Target, a bacterial DUF5679 domain-containing protein: MPIQPDNPFTPQAAKRWIKIPQWAQEKILANVFCGKCLGSVPIILEKAEMRDRDLILMGTCNNCGKKICRVVEPE

Starting binder, an antibody Fv with heavy and light variable domains: VH: EVQLVESGGGLVKPGGSLKLSCAASGFTFSIYEMSWVRQTPEKRLEWVAMISQKGDSTYYPDSVKGRFTISRDNAKNTLYLQMSSLRSEDTAMYYCARNLPGVGFPYWGQGTLVTVSA VL: DIQMTQSPASQSASLGESVTITCLASQTVSFLLAWYQQKPGKSPQLLIYAADYLADGVPSRFSGSGSGTKFSFKISSLQAEDFVSYYCQQYYSLPYTFGGGTKLEIK

This is the structural model for those sequences.
Amino acid sequence: MPIQPDNPFTPQAAKRWIKIPQWAQEKILANVFCGKCLGSVPIILEKAEMRDRDLILMGTCNNCGKKICRVVEPE
Amino acid sequence: EVQLVESGGGLVKPGGSLKLSCAASGFTFSIYEMSWVRQTPEKRLEWVAMISQKGDSTYYPDSVKGRFTISRDNAKNTLYLQMSSLRSEDTAMYYCARNLPGVGFPYWGQGTLVTVSA
Amino acid sequence: DIQMTQSPASQSASLGESVTITCLASQTVSFLLAWYQQKPGKSPQLLIYAADYLADGVPSRFSGSGSGTKFSFKISSLQAEDFVSYYCQQYYSLPYTFGGGTKLEIK
Repeated sequence: MPIQPDNPFTPQAAKRWIKIPQWAQEKILANVFCGKCLGSVPIILEKAEMRDRDLILMGTCNNCGKKICRVVEPE
Repeated sequence: EVQLVESGGGLVKPGGSLKLSCAASGFTFSIYEMSWVRQTPEKRLEWVAMISQKGDSTYYPDSVKGRFTISRDNAKNTLYLQMSSLRSEDTAMYYCARNLPGVGFPYWGQGTLVTVSA
Repeated sequence: DIQMTQSPASQSASLGESVTITCLASQTVSFLLAWYQQKPGKSPQLLIYAADYLADGVPSRFSGSGSGTKFSFKISSLQAEDFVSYYCQQYYSLPYTFGGGTKLEIK
């Protein structure tokens, strides 16, 4: 199931996400670039999916509400 | 540094109501889903409510649906649980818990005790 | 709802031994299975998530394995502080559900 009410992750995105250490997951969610705020902001995560080998985190800026995303490349 | 502190527990008679609070600090509260989890006197753990980051979606198991309401105030960094039509089987320690996607509940508060007794 | 059947309910062991606790799910929970430790008078603490990943700060003597419906949790070289209670929990689908718990007692 790619989307459930309480799970923003597709199955493939979830498998990629759990390989990231918990402390890094928290830093990633707190530090997403927002083009309107012109800086790093926390994301309210709404959806996560794979595009090719990249994990795409999508949601809204916690500070201004603009739709933002973060690309998490393999490594 | 992450802290979750529950309050509002106490003794209440069957059919009564009680509102629990959970004060959050040390993290950006508004970007995390939050849950209430209870532990019965028999030491069984039961998830009883979850709320989305913005508070626009809420979820409950059948055992409490229609009687419990989870809510949050992101400006005050506070999570709430409104309990009504309380029954003796609702007697438990109530914990506030923070969800991390893919991880479950890495942070729990210390709990607040609710006793439902005639 | 997904029922989690945890066994044993209690286990006795000596310092330095290893113990294994199991959880069986009534339906698949994929890999979304956590293990918690609970000391007397304290709230649960996450030890293992996603079946086999150690949470931050958890000693390597703790480990987990399994997927689907069958999961195991192992403590190697038991320390005195390990003689407390342990719970599994699935977070694959709502309602999230816990196993019945295992109390580990020193011989």

The starting antibody touches the target's N-terminal loop at D6 and F9, a helical stretch from A14 to L29, and a loop and strand region comprising P42 to L45 and N62. Antibody residues are marked heavy or light and numbered sequentially along each chain. Each trial mutates the parent, meaning the best design so far. All structures and binding effects here are computed predictions, not measurements.

## Trial 1

Could heavy P101V + heavy Y107R boost predicted binding to the target?

Result: No, predicted binding falls sharply. In the parent, heavy P101 in CDR-H3 rests against target F9 and makes a backbone hydrogen bond to target W17, while heavy Y107 grazes target Q22 and E26. The variant cannot be placed reliably on the target. Proline's rigidity may help shape this loop, but either mutation could be responsible.

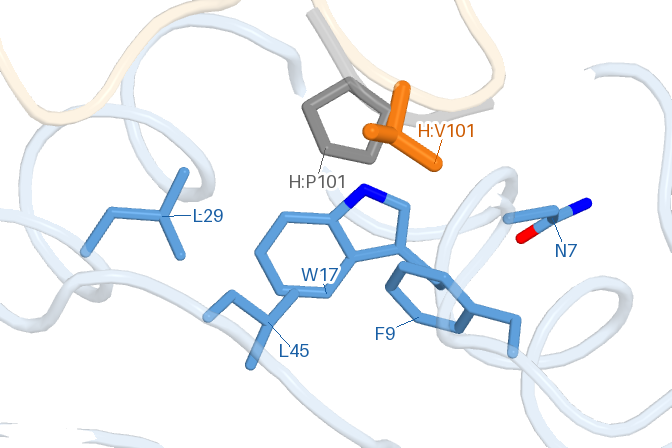
Heavy P101V near target F9 and W17, with the old side chain gray, the new one orange and target residues blue. Dashes in these pictures mark polar contacts in a single prediction; the text goes by what most predictions agree on, which may be fewer bonds.

## Trial 2

What is the predicted effect of heavy V103T + light L94F on binding?

Result: Neutral, so the parent stays. Threonine at heavy 103 skims target Q22 and Q25, as valine does. In CDR-L3, light F94 gives up leucine's packing against target D6 and only brushes target Q4, so the larger ring finds little to do.

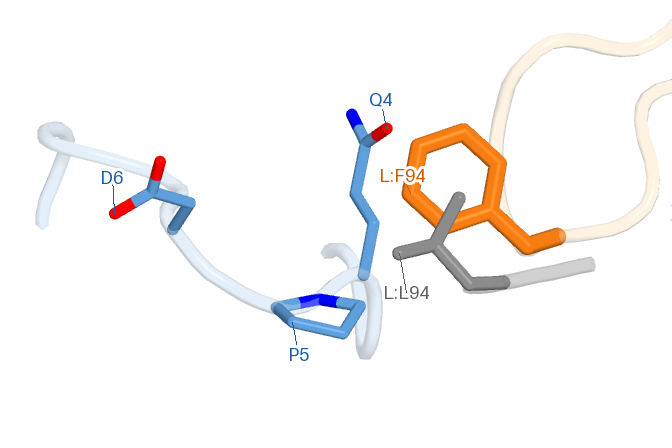
Light L94F beside target Q4, P5 and D6.

## Trial 3

How does heavy G102L + light L94V change predicted affinity?

Result: It is expected to raise it greatly, and this variant becomes the parent. Heavy G102, having no side chain, hardly reaches target I18. Leucine nestles against target F9, A14, W17 and I18, plausibly shielding a hydrophobic patch from water. Light V94 shifts its packing from target D6 to the less polar P5. Either change may contribute.

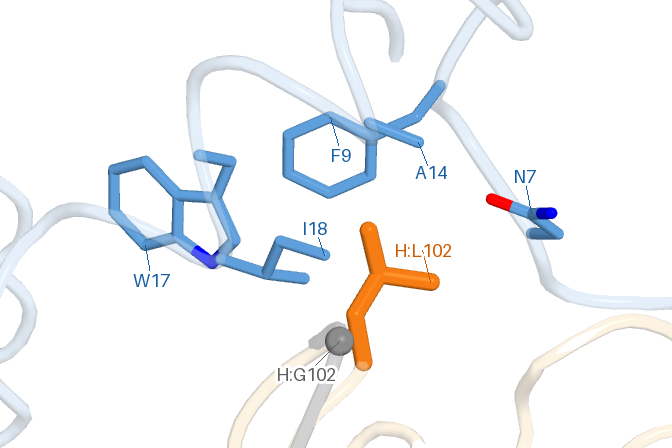
Heavy G102L among target F9, A14, W17 and I18.

## Trial 4

True or false: the heavy R98I + light Y96E variant is predicted to bind less tightly than the parent.

Result: True. Isoleucine cannot keep the salt bridge from heavy R98 to target E26, and nearby heavy L100 loses its hold on target Q22 and E26. Light E96 gives up tyrosine's faint contact with target Q4. Both changes make the binder more negative near acidic target residues, a plausible cost.

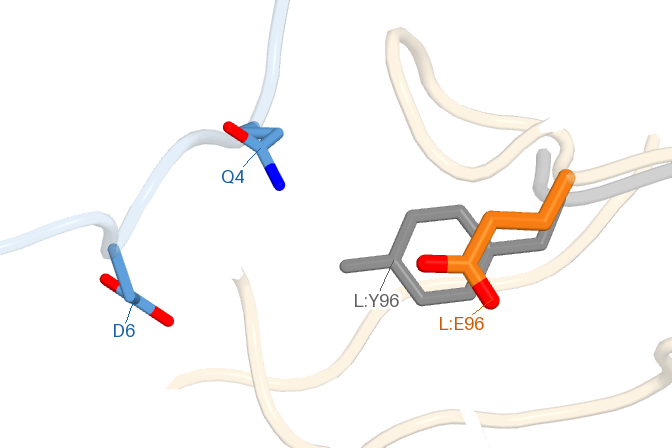
Light Y96E near target Q4 and D6.

## Trial 5

Could heavy Y32W + heavy P101T strengthen predicted binding?

Result: No, it is predicted to reduce binding. Heavy W32 in CDR-H1 packs against target E26 and L29, which tyrosine only grazes. Heavy T101 touches target P8 and F9 but lacks the backbone hydrogen bond to target W17, and light Y49 loses its bond to the target I18 backbone. The added packing may not repay these losses.

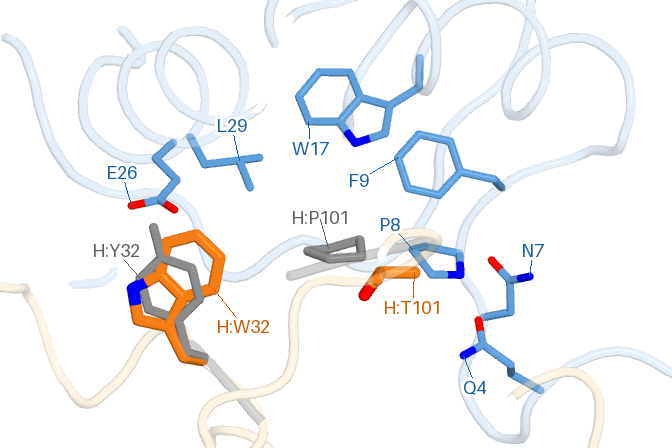
Heavy P101T and heavy Y32W with target P8, F9, W17, E26 and L29.

## Trial 6

What is the predicted effect of heavy I31M + heavy P101Y?

Result: Negative, and strongly so. Heavy I31 spans target L29, P42, I43, I44 and N62. Methionine keeps L29 and P42 and adds A30, but lets go of the rest. Heavy Y101 reaches target L29 and L45, yet the hydrogen bond to target W17 disappears, as do several elsewhere. These longer side chains may disturb the surrounding fit.

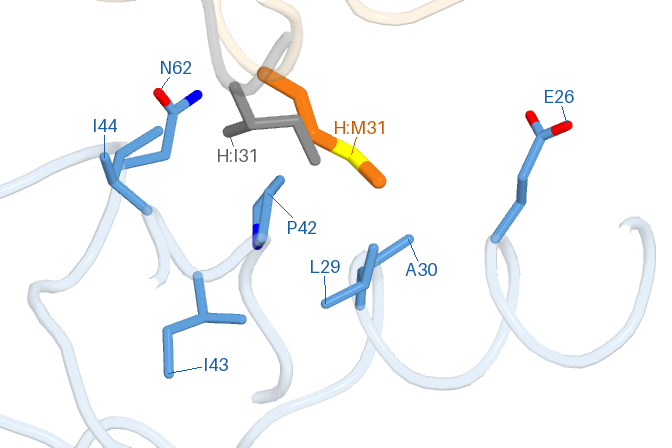
Heavy I31M with target L29, A30, P42, I43, I44 and N62.

## Trial 7

How does heavy Y32D + light Y49E change computed affinity?

Result: It is predicted to lower it greatly. Heavy D32 loses tyrosine's slight contact with target E26 and L29, and its charge may be repelled by E26. Light Y49, a framework residue, packs against target I18 and Q22 and hydrogen-bonds to the I18 backbone. Glutamate keeps only the I18 packing, and CDR-H3 also loses contacts with target W17 and I18.

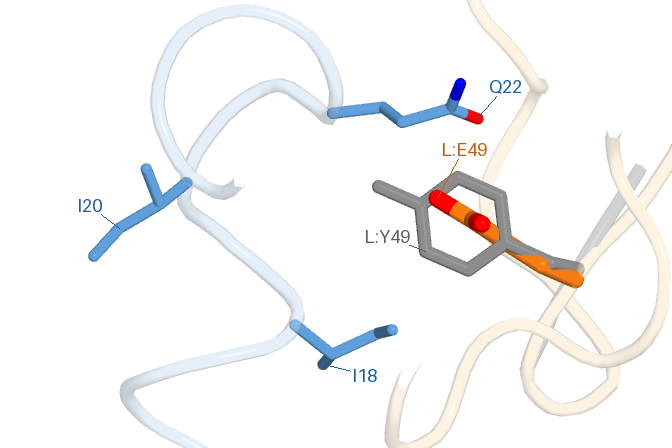
Light Y49E beside target I18, I20 and Q22.

## Trial 8

True or false: heavy I31Y + light Y49E is predicted to weaken binding.

Result: True, by a wide margin. No dependable binding arrangement emerges, so the new contacts are unknown. Tyrosine may be too bulky for the place heavy I31 occupies between target L29 and I44. Light Y49E also features in the previous large drop, however, so neither can be singled out.

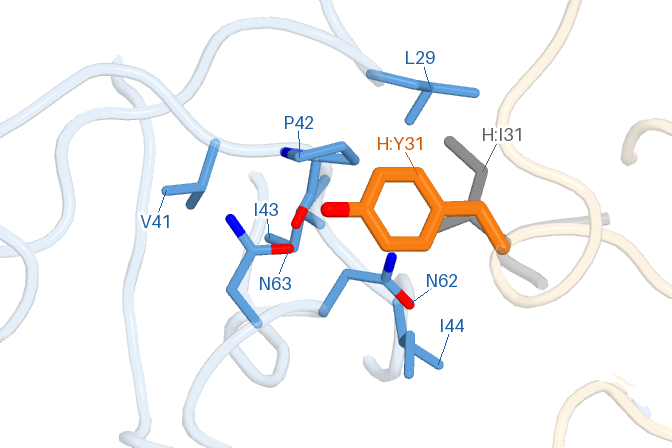
Heavy I31Y, laid onto the parent's pose, near target L29, P42, I44 and N62.

## Trial 9

Could heavy E33V + heavy K54R boost modelled binding?

Result: Yes, it is predicted to, and both mutations carry forward. Heavy E33 holds a negative charge close to target D6. Valine removes that repulsion and packs against D6, which also gains contacts with heavy M50 and heavy N99. In CDR-H2, heavy K54 merely leans on target I44, whereas arginine forms a salt bridge with target E46 and a hydrogen bond to target T60. Both changes appear to suit the target's acidic residues.

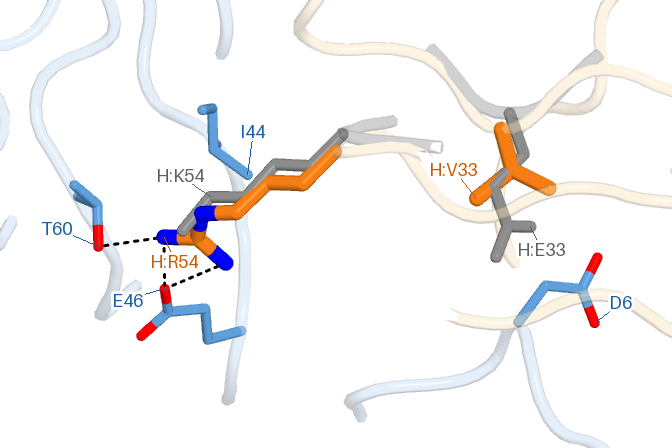
Heavy K54R and heavy E33V with target D6, I44, E46 and T60.

## Trial 10

What is the predicted effect of heavy L100F + light D56F?

Result: Neutral, and the parent is kept. Heavy F100 extends leucine's packing on target Q22 and E26 to Q25 and L29. Light F56 in CDR-L2 abandons aspartate's contacts with target Q22 and W23, including a hydrogen bond to the W23 backbone. The salt bridge from heavy R54 to target E46 also goes. Gains and losses may cancel.

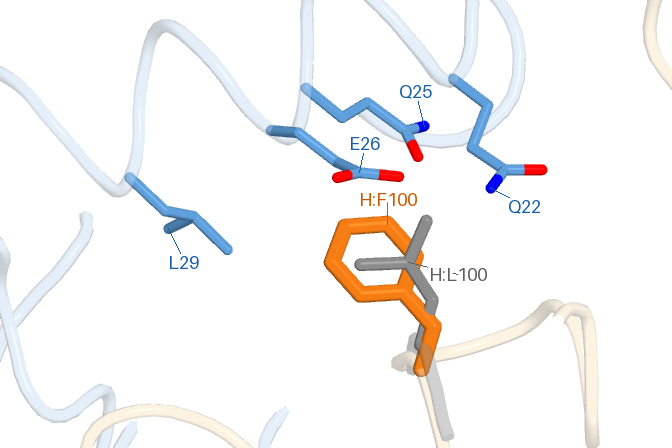
Heavy L100F against target Q22, Q25, E26 and L29.

## Trial 11

How does heavy I31V + light V94F change predicted affinity?

Result: It is expected to lower it. Valine at heavy 31 is one carbon shorter and no longer reaches target L29. Light F94 trades valine's packing on target P5 and backbone hydrogen bond with target I3 for contact with Q4. Either loss could matter.

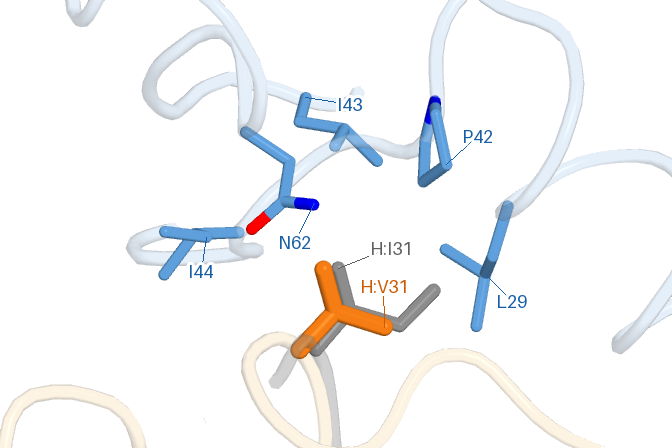
Heavy I31V with target L29, P42, I43, I44 and N62.

## Trial 12

True or false: the heavy L102F + heavy Y107L variant is expected to bind less tightly than the parent.

Result: True, predicted binding is much weaker. Heavy F102 keeps leucine's partners and adds target I3, but heavy L107 has no hydroxyl to hydrogen-bond with target E26. Light Y92 and light Y96 also lose contacts with target Q4 and D6. The missing hydroxyl, or crowding of the target's N-terminal loop by the new ring, could explain the drop.

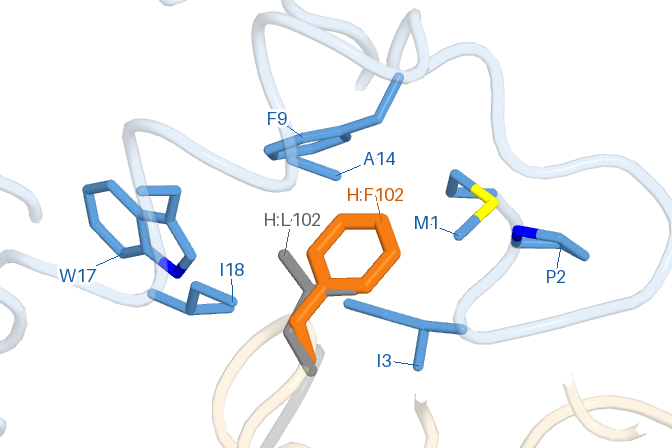
Heavy L102F among target I3, F9, A14, W17 and I18.

## Trial 13

Could heavy T28P + heavy F105L + light S30D improve computed binding?

Result: Yes, predicted binding improves, making this the parent. Heavy P28 sits against target P42 just as threonine does, and neither heavy 105 nor light 30 steadily touches the target before or after. The contacts do not explain the gain, though proline might stiffen CDR-H1.

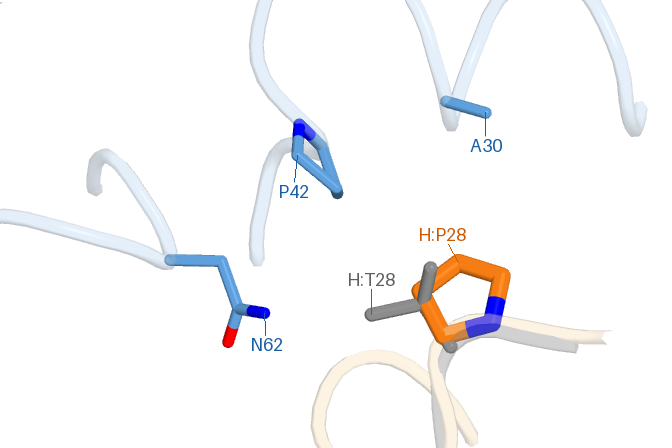
Heavy T28P near target A30, P42 and N62.

## Trial 14

What is the predicted effect of heavy Y59R + light Y92L + light S93F?

Result: Negative. Heavy R59 retains tyrosine's contact with target P5, and light F93 packs against target P2, which serine only skims. Light L92, however, loses the ring's packing on target I3 and Q4 and a backbone hydrogen bond with Q4. This may loosen the grip on the target's N-terminus.

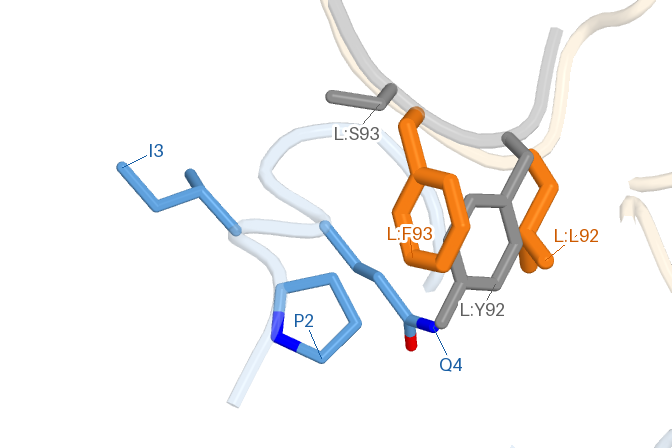
Light Y92L and light S93F beside target P2, I3 and Q4.

## Trial 15

How does heavy L102G + light Y91S + light S93G change modelled affinity?

Result: It is predicted to lower it. Returning heavy 102 to glycine leaves only faint contact with target W17 and I18, and none with F9 or A14. The light positions brush the target's N-terminus both before and after, so the uncovered hydrophobic patch seems the likeliest cause.

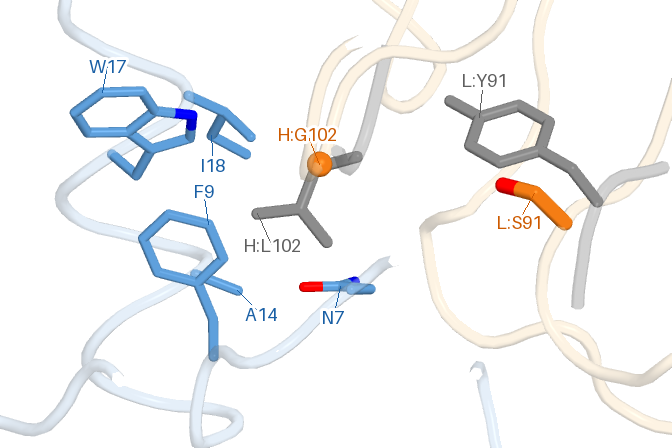
Heavy L102G and light Y91S with target F9, A14, W17 and I18.

## Trial 16

True or false: heavy P28V + heavy V33D + light Y49W is predicted to weaken binding.

Result: True. Heavy V28 still meets target P42, and light W49 firms up a slight contact with target I18. Heavy D33 puts a negative charge back beside target D6, which loses its contacts with heavy M50 and light Y96 while gaining one with heavy Y59. Renewed repulsion would fit trial 9.

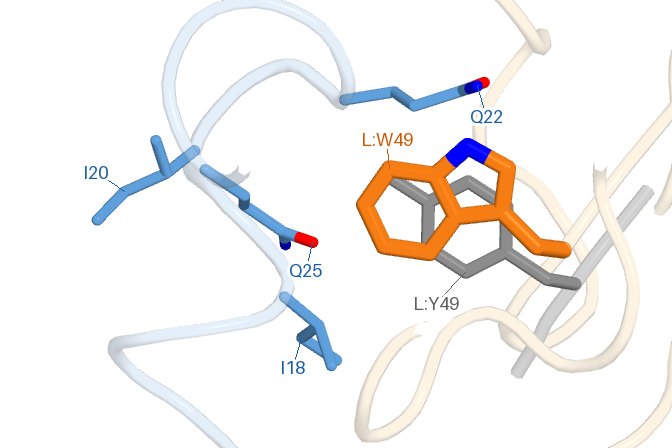
Light Y49W near target I18, I20, Q22 and Q25.

## Trial 17

Could heavy I31L + light Y91N boost predicted binding?

Result: No, it is predicted to reduce binding sharply. Leucine matches isoleucine in size but branches differently, and at heavy 31 it misses target L29. Heavy L100 also slips off target E26, while light 91 still only grazes target Q4. These modest contact changes do not fully explain so large a fall.

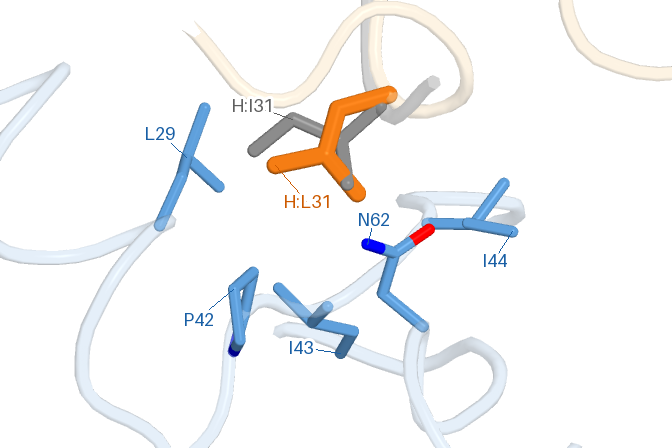
Heavy I31L with target L29, P42, I43, I44 and N62.

## What the target wants

The best design comes from trial 13 and is predicted, with a confidently modelled interface, to bind far better than the start. It carries heavy T28P + E33V + K54R + G102L + F105L and light S30D + L94V.

Final design: VH: EVQLVESGGGLVKPGGSLKLSCAASGFPFSIYVMSWVRQTPEKRLEWVAMISQRGDSTYYPDSVKGRFTISRDNAKNTLYLQMSSLRSEDTAMYYCARNLPLVGLPYWGQGTLVTVSA VL: DIQMTQSPASQSASLGESVTITCLASQTVDFLLAWYQQKPGKSPQLLIYAADYLADGVPSRFSGSGSGTKFSFKISSLQAEDFVSYYCQQYYSVPYTFGGGTKLEIK

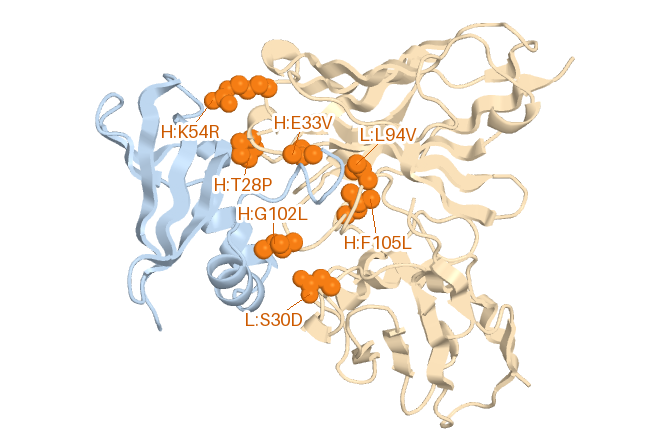
The final complex, with the target pale blue, the binder pale orange and side chains that differ from the start as orange spheres.

Because the mutations come in groups, each position's role is an inference. The predictions favor closely fitted nonpolar side chains on the target's hydrophobic surfaces: leucine at heavy 102 over target F9, A14, W17 and I18, proline at heavy 101 against target P8 and F9, and isoleucine at heavy 31 between target L29 and I44. Every variant replacing that proline or isoleucine fares worse.

At the target's acidic residues, they favor arginine at heavy 54 for E46, arginine at heavy 98 and tyrosine at heavy 107 for E26, and uncharged valine at heavy 33 beside D6. Along the target's N-terminus, they favor tyrosine at light 92 and a compact valine at light 94, both making backbone hydrogen bonds.

The predictions argue against acidic side chains near target D6 or E26, glutamate at light 49, and extra bulk that adds packing at the expense of existing hydrogen bonds.